The target is gluconokinase from Lachancea.

Target sequence: MTSGSSRSKVIVLAGTAGTGKSTIAAKLVDLYKASYPGLGFLEGDTVHPPENIEKMSHGVPLTDDDRWGWLQKVSELSAQSSRDHSGLWVVTCSSLKKKYRDLMRSHRPETDFYFLFLFADRLLILDRVTKREGHFMKANMINSQFSDLMLPEPDEDLASTVDVDNKSVEQVVQECHADLKTFVTE

Starting minibinder: QKSYELFAKPLPNEKGEEEQRGFLRIDGKDEIELESAEELLEYVAELAQQGYPPASVEKIMEQWRIVRQ

This is the structural model for those sequences.
């Protein structure tokens, strides 16, 4: 029922791999659950249509057309979950290009989407991944993501960036909270 | 030959409660803990580009949903 006076809200945690989006999403849910009963988060990558998963399983890159359907779905499901759960929802989504943010916003114009980017220095991410098995496999992916990354400009409404380098999870959470102060209650 | 599998280990969280944590085993020995569905799909795509056999879509996503409960 959409008879209320307040708009549904979605926090989109965005950014490249290696920035801890799912970890921060879980912490933000914990932080806000008292004010928003039933609050949870969705990993955007879990809702790809089967066609996208099939392409990725064969190493075929997704095109912008492939991503459009997926991003529409993320927008729909997160907006619906917000309406169903006290007016707020969290989603993780590496929606790196500005046109992806524009699509999600325009697809559900009745819902306010706040794009909170987690940013880490490419060299620090590459150093972290090289200390694990499979490091070479991840380097190309990280470099490709950084070539796509379009952080919000200072004047983009309902968007901001938090640098995660050399910070604890708690420090990052508190900075995210500070950025969200006028978007969420409490 | 080239192979990989997704599996879960029951490990304690910060509260001491058992949780399932997801891992990728590559060539029977290299174990990488996965933080997210994004990381899983990125590895699957990269492994495919390196000649690893394609994964079953339904099987991989079903296993991930079990891990993330």
């Amino acid at each position: 029922m959409t008879s209320g006076s307040s708009r549904s809200k979605v926090i989109v945690l965005a950014g490249t791999a290696g920035t801890g989006k799912s970890t921060i999403a879980a912490k933000l849910v914990d932080l806000y659950k008292a004010s928003y009963p039933g609050l949870g988060f969705l990993e955007g990558d879990t809702v790809h249509p089967p066609e996208n998963i099939e392409k990725m399983s064969h190493g075929v890159p997704l095109t912008d057309d492939d991503r459009w359907g997926w991003l529409q779905k993320v927008s729909e499901l997160s907006a619906q979950s917000s309406r169903d759960h006290s007016g707020l929802w969290v989603v993780t989504c590496s929606s790196l290009k500005k046109k992806y943010r524009d699509l999600m916003r325009s697809h559900r114009p009745e819902t306010d989407f706040y794009f909170l980017f987690l940013f880490a220095d490419r060299l620090l991410i590459l150093d972290r991944v090289t200390k694990r098995e499979g490091h070479f496999m991840k380097a190309n992916m990280i470099n490709s993501q950084f070539s796509d990354l379009m952080l919000p400009e200072p004047d983009e409404d309902l968007a901001s960036t938090v640098d995660v380098d050399n910070k604890s999870v708690e420090q990052v959470v508190q900075e995210c909270h500070a950025d969200l102060k006028t978007f969420v209650t409490e | 030959q080239k192979s990989y599998e997704l599996f879960a280990k029951p490990l304690p969280n910060e509260k001491g409660e058992e949780e399932q944590r997801g891992f990728l085993r590559i060539d029977g020995k290299d174990e990488i803990e996965l933080e997210s569905a994004e990381e899983l799909l990125e590895y699957v795509a990269e492994l495919a580009q390196q000649g690893y056999p394609p994964a079953s879509v339904e099987k991989i996503m079903e296993q991930w949903r079990i891990v993330r409960q």

All structures and binding outcomes here are computed, and none is measured.

Problem. Q50, in the binder's first helix, only grazes target F136. How does Q50Y change predicted affinity?

Solution. It probably lowers it, so the starting design remains the parent. The tyrosine rests against target F136 and M137, seemingly suitable partners for a ring, so the contacts do not explain the loss.

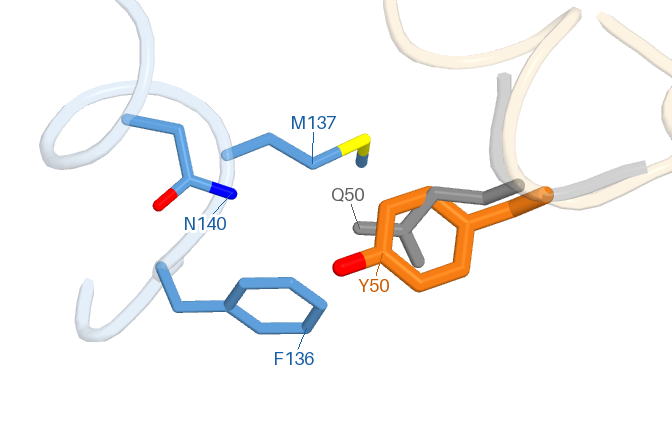
Q50Y with target F136, M137 and N140; the old side chain is gray, the new one orange and the target's residues blue. Only one of the repeated predictions is pictured each time, with dashes for its possible hydrogen bonds; the text goes by what most predictions agree on, which may be fewer bonds.

Problem. V67, in the binder's second helix, has no lasting contact with the target. Is V67R predicted to be an improvement or a regression?

Solution. An improvement, and this mutant becomes the parent. The arginine finds no steady partner either, but contacts shift elsewhere: binder P54 and R65 meet target S57 and T46, while binder W64 loses its hydrogen bond to target E43. The benefit may be indirect, perhaps because arginine suits an exposed helix better than valine.

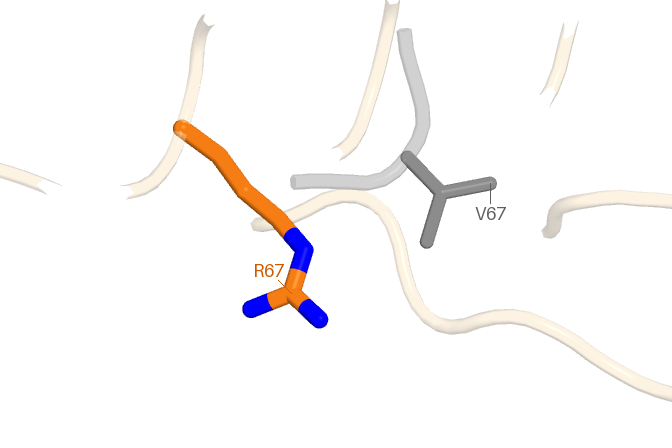
V67R, with the old binder laid onto the new pose and no target residue near enough to draw.

Problem. I26, on the binder's second strand, leans on target F136. Does I26L leave predicted binding intact?

Solution. Yes, essentially untouched, and the parent stays. Leucine loses the F136 contact, while binder E33 and E38 gain hydrogen bonds to target R132 and S94. The lost packing may be minor, or offset by these bonds.

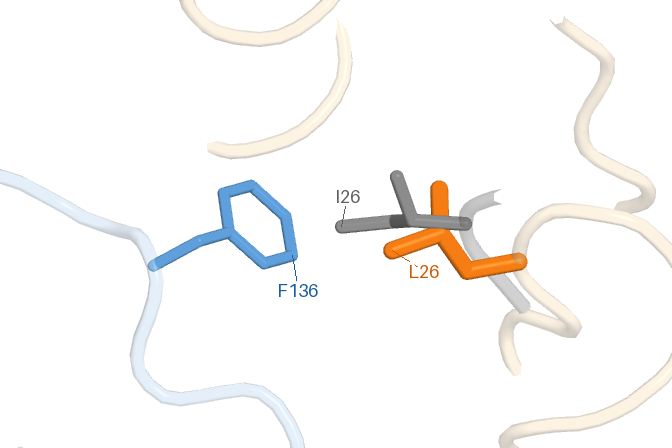
I26L beside target F136.

Problem. E39, in the binder's first helix, has no steady target partner in the parent. Can the E39K mutant out-bind the parent?

Solution. No, it is predicted to tie and is set aside. The lysine forms a salt bridge with target E133, but an exposed ion pair may gain little over contact with water.

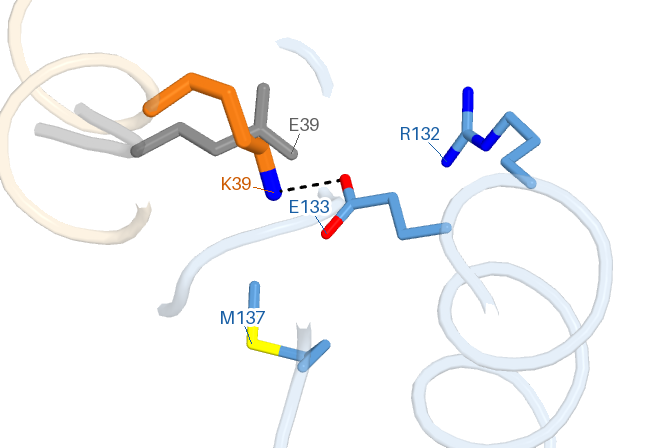
E39K with target R132, E133 and M137.

Problem. V57, in the binder's second helix, just brushes target I53. What is the likely effect of V57F?

Solution. Likely no real change, so valine stays. The ring covers target P50, I53 and E54, but binder contacts with target F136, A17 and T46 are lost elsewhere, possibly cancelling the gain.

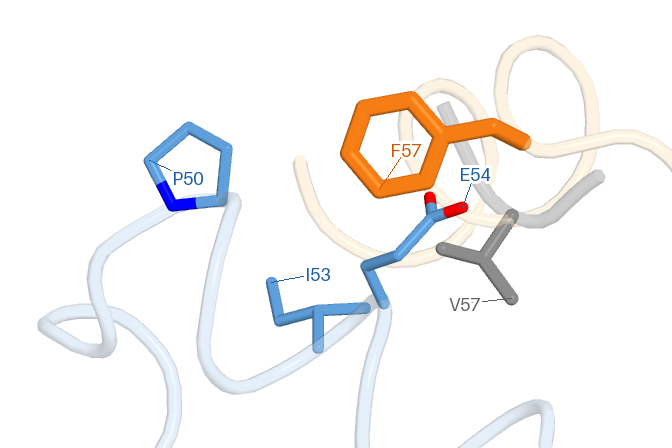
V57F with target P50, I53 and E54, the old binder laid onto the new pose.

Problem. R68, in the binder's tail, lies against target F41 and forms a salt bridge with target E43. Is predicted binding lower or higher after R68F?

Solution. Much lower, and the change is dropped. No reliable pose emerges. Phenylalanine offers neither charge nor hydrogen bonds, which plausibly makes it a poor neighbor for the acidic E43.

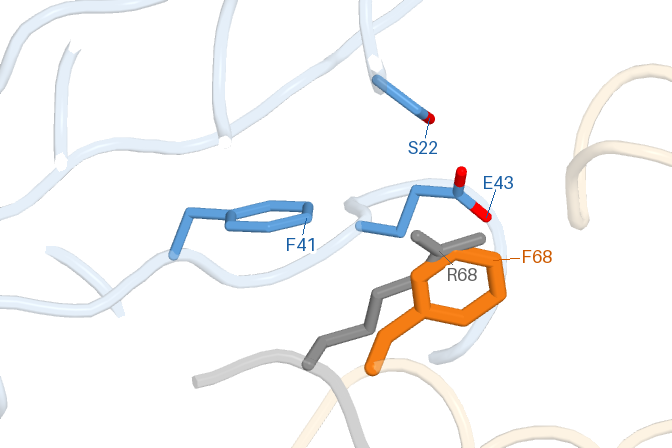
R68F with target S22, F41 and E43.

Problem. W64, in the binder's second helix, makes no consistent target contact in the parent. How does W64F change predicted affinity?

Solution. It probably raises it, and the parent now carries W64F/V67R. Phenylalanine settles against target E43, and binder E33 gains a backbone hydrogen bond to target R132, although salt bridges to target K27 and D30 disappear. The smaller ring may simply fit this surface more easily.

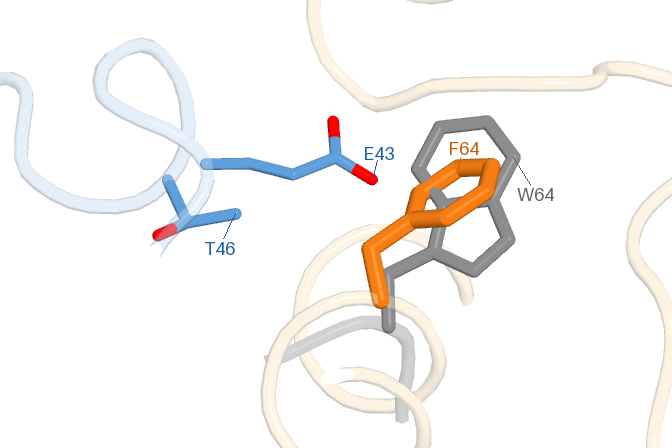
W64F with target E43 and T46.

Problem. Binder R68 still touches target F41 and pairs with the charge of target E43. Is R68Q an improvement or a regression in predicted binding?

Solution. Neither; it performs on par, and arginine is retained. Glutamine meets target L42 and hydrogen-bonds to target T46 and the backbone of E43. Taken with R68F, this suggests that the salt bridge is dispensable if other polar contacts replace it.

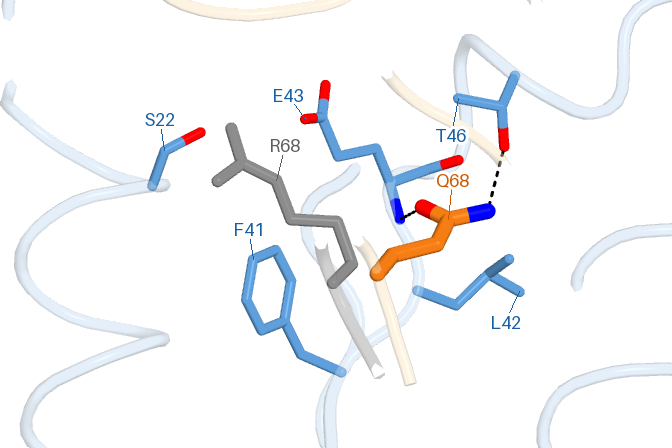
R68Q with target F41, L42, E43 and T46.

Problem. L47, in the binder's first helix, sits against target F136. Does L47V leave predicted binding intact?

Solution. No, it impairs it severely and is rejected. The mutant cannot be placed on the target with confidence. Valine is shorter and branches next to the backbone, so it may both fill the space poorly and weaken the helix.

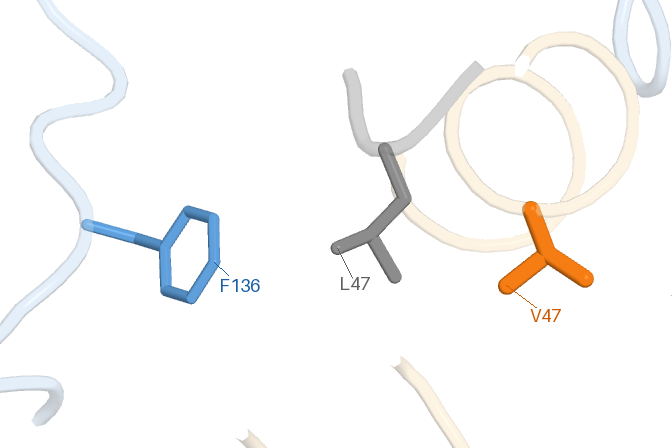
L47V laid onto the parent's pose, beside target F136.

Problem. The same binder leucine, resting on target F136, now becomes tyrosine. Can L47Y out-bind the parent?

Solution. No, the prediction is a tie, and leucine stays. Tyrosine gives up the F136 contact and only skims target H135. That contact alone therefore seems unlikely to explain the valine result; side-chain size or helix stability fits both mutants better.

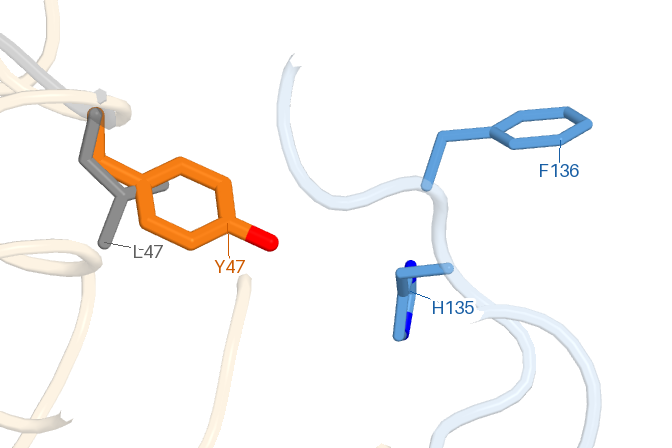
L47Y with target H135 and F136.

Problem. E35, in the loop before the binder's first helix, forms a salt bridge with target R132. What is the likely effect of E35D?

Solution. Likely none to speak of, and the parent stands. The shorter aspartate loses the bridge and lightly touches target S22. Binder hydrogen bonds to target R132 and E133 also go, suggesting that this polar cluster contributes little.

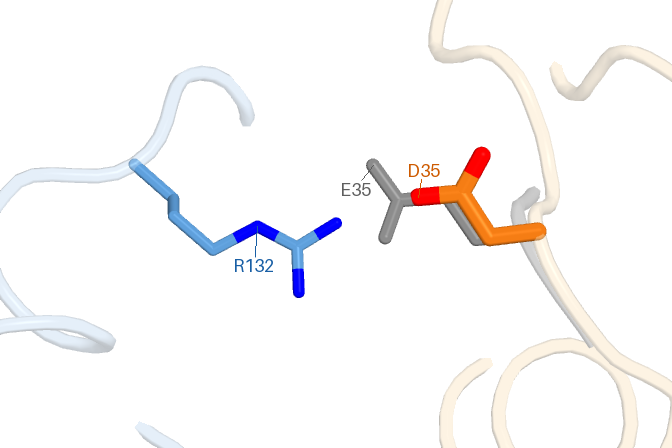
E35D beside target R132.

Problem. E35K reverses the binder charge that pairs with target R132. Is predicted binding lower or higher afterward?

Solution. Neither; it is essentially the same, so glutamate remains. Lysine hardly reaches R132. A flexible side chain on a loop can probably turn away from a like charge, and the bridge again looks optional.

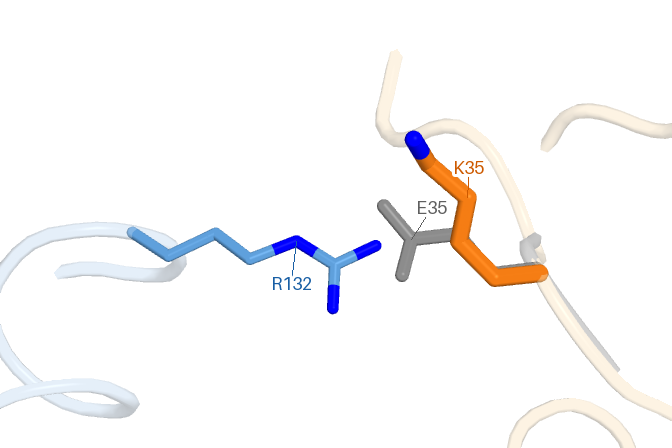
E35K beside target R132.

Problem. Y43, in the binder's first helix, hydrogen-bonds to target E133 and lies against both it and target K138. How does Y43L change predicted affinity?

Solution. It probably lowers it sharply, and tyrosine is kept. No dependable pose is found. Leucine lacks both the ring and the hydroxyl; since E35D loses this hydrogen bond without harm, the ring's packing may be the greater loss.

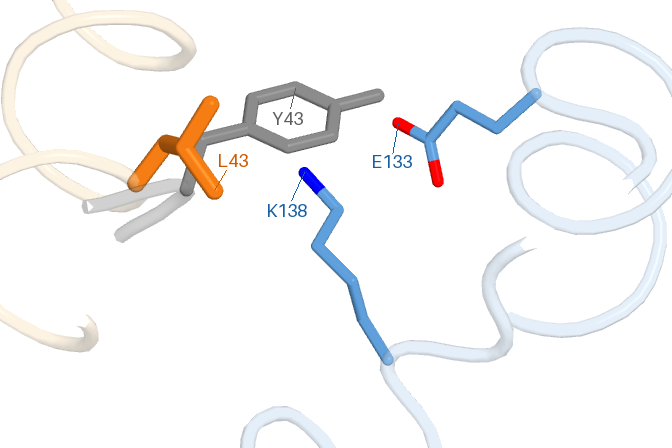
Y43L laid onto the parent's pose, with target E133 and K138.

Problem. E42, in the binder's first helix, forms a salt bridge with target K138, hydrogen-bonds to target Q145 and touches target M141. Is E42R predicted to be an improvement or a regression?

Solution. A large regression, which is discarded. The complex has no convincing arrangement. A longer, positive side chain would plausibly repel K138 and crowd its neighbors.

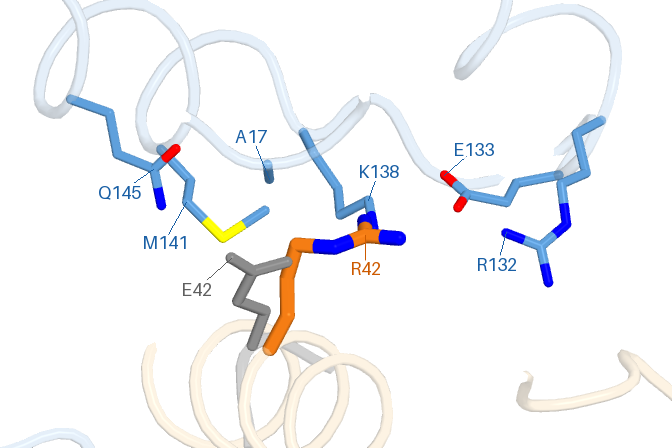
E42R laid onto the parent's pose, with target residues including K138, M141 and Q145.

Problem. E33, on the binder's third strand, makes a backbone hydrogen bond to target R132. Does E33H leave predicted binding intact?

Solution. Yes, about as it was, and the parent is unchanged. Histidine has no persistent target contact. The bond comes and goes among the mutants, so it is probably peripheral.

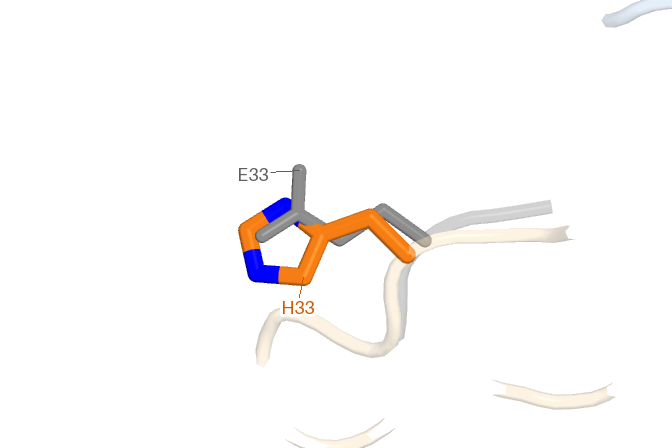
E33H, with no target residue near enough to draw.

Problem. E38, early in the binder's first helix, touches target A17 and pairs with target K21, but sits near the like charge of target D45. Can E38S out-bind the parent?

Solution. No, it is expected to tie and is not adopted. Serine hydrogen-bonds to D45 instead. The new bond and the relief from repulsion may balance the lost salt bridge.

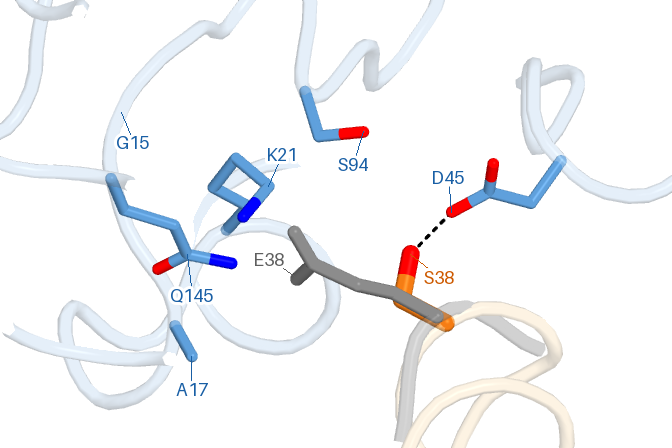
E38S with target residues including A17, K21 and D45.

Problem. L41, in the binder's first helix, nestles among target D45, I53 and M56. What is the likely effect of L41Y?

Solution. Likely a large loss in binding, so leucine stays. Tyrosine touches the same three residues, and the contacts alone do not account for the drop. Its bulk and polar hydroxyl may be awkward in a snug, partly hydrophobic site.

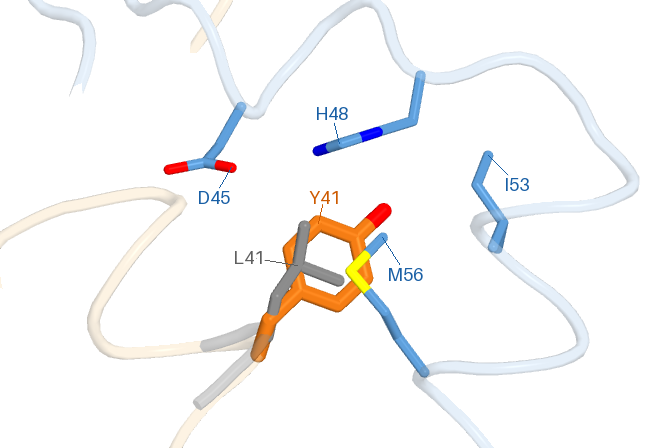
L41Y with target D45, H48, I53 and M56.

Problem. M61, in the binder's second helix, rests on target T46. Is predicted binding lower or higher after M61Q?

Solution. Higher, and the change is carried forward. Glutamine lies against target I53, and binder V57 now meets target P50, I53 and E54, although binder E42 loses its hydrogen bond to target Q145. With no hydrogen bond from glutamine to the target, the gain may come from better seating of the helix.

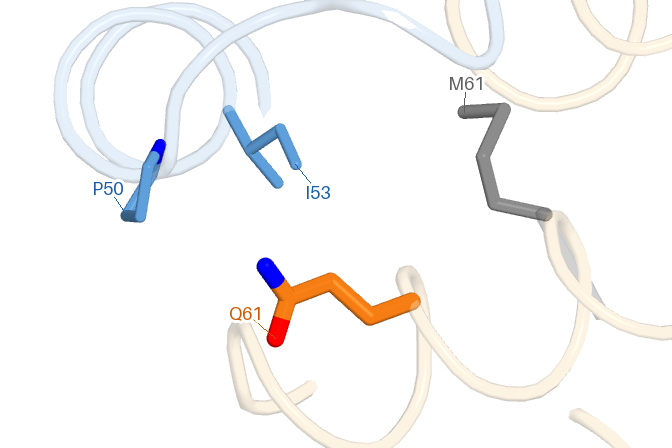
M61Q with target P50 and I53, the old binder laid onto the new pose.

The best design, M61Q/W64F/V67R, has a confidently modelled interface and is predicted to bind far better than the start.

Final sequence: QKSYELFAKPLPNEKGEEEQRGFLRIDGKDEIELESAEELLEYVAELAQQGYPPASVEKIQEQFRIRRQ

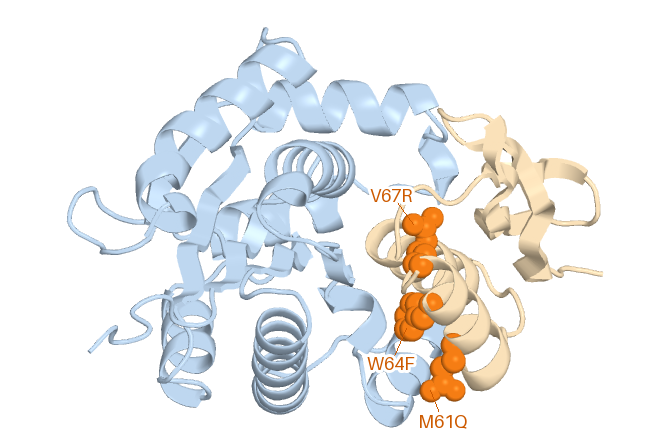
The final complex, with the target pale blue, the binder pale orange and side chains that differ from the start as orange spheres.

The predictions favor a binder whose first helix keeps a compact hydrophobic residue at 41, against target D45 and M56, an acid at 42, beside target M141, and an aromatic ring at 43. Position 47 accepts leucine or tyrosine. In the final model, binder Y43 and L47 both gather around target F136.

Along the second helix, where all the gains arise, they favor glutamine at 61 against target I53, phenylalanine at 64 over target D45, T46 and I53, and arginine at 67, which pairs with target E43 in the final model. Binder position 68 suits a long polar side chain, arginine or glutamine.

The choices to avoid are tyrosine at binder positions 41 or 50, arginine at 42, leucine at 43, valine at 47 and phenylalanine at 68. Positions 26, 33, 35, 38, 39 and 57 tolerate the changes tried, and an added contact or salt bridge there does not by itself improve predicted binding.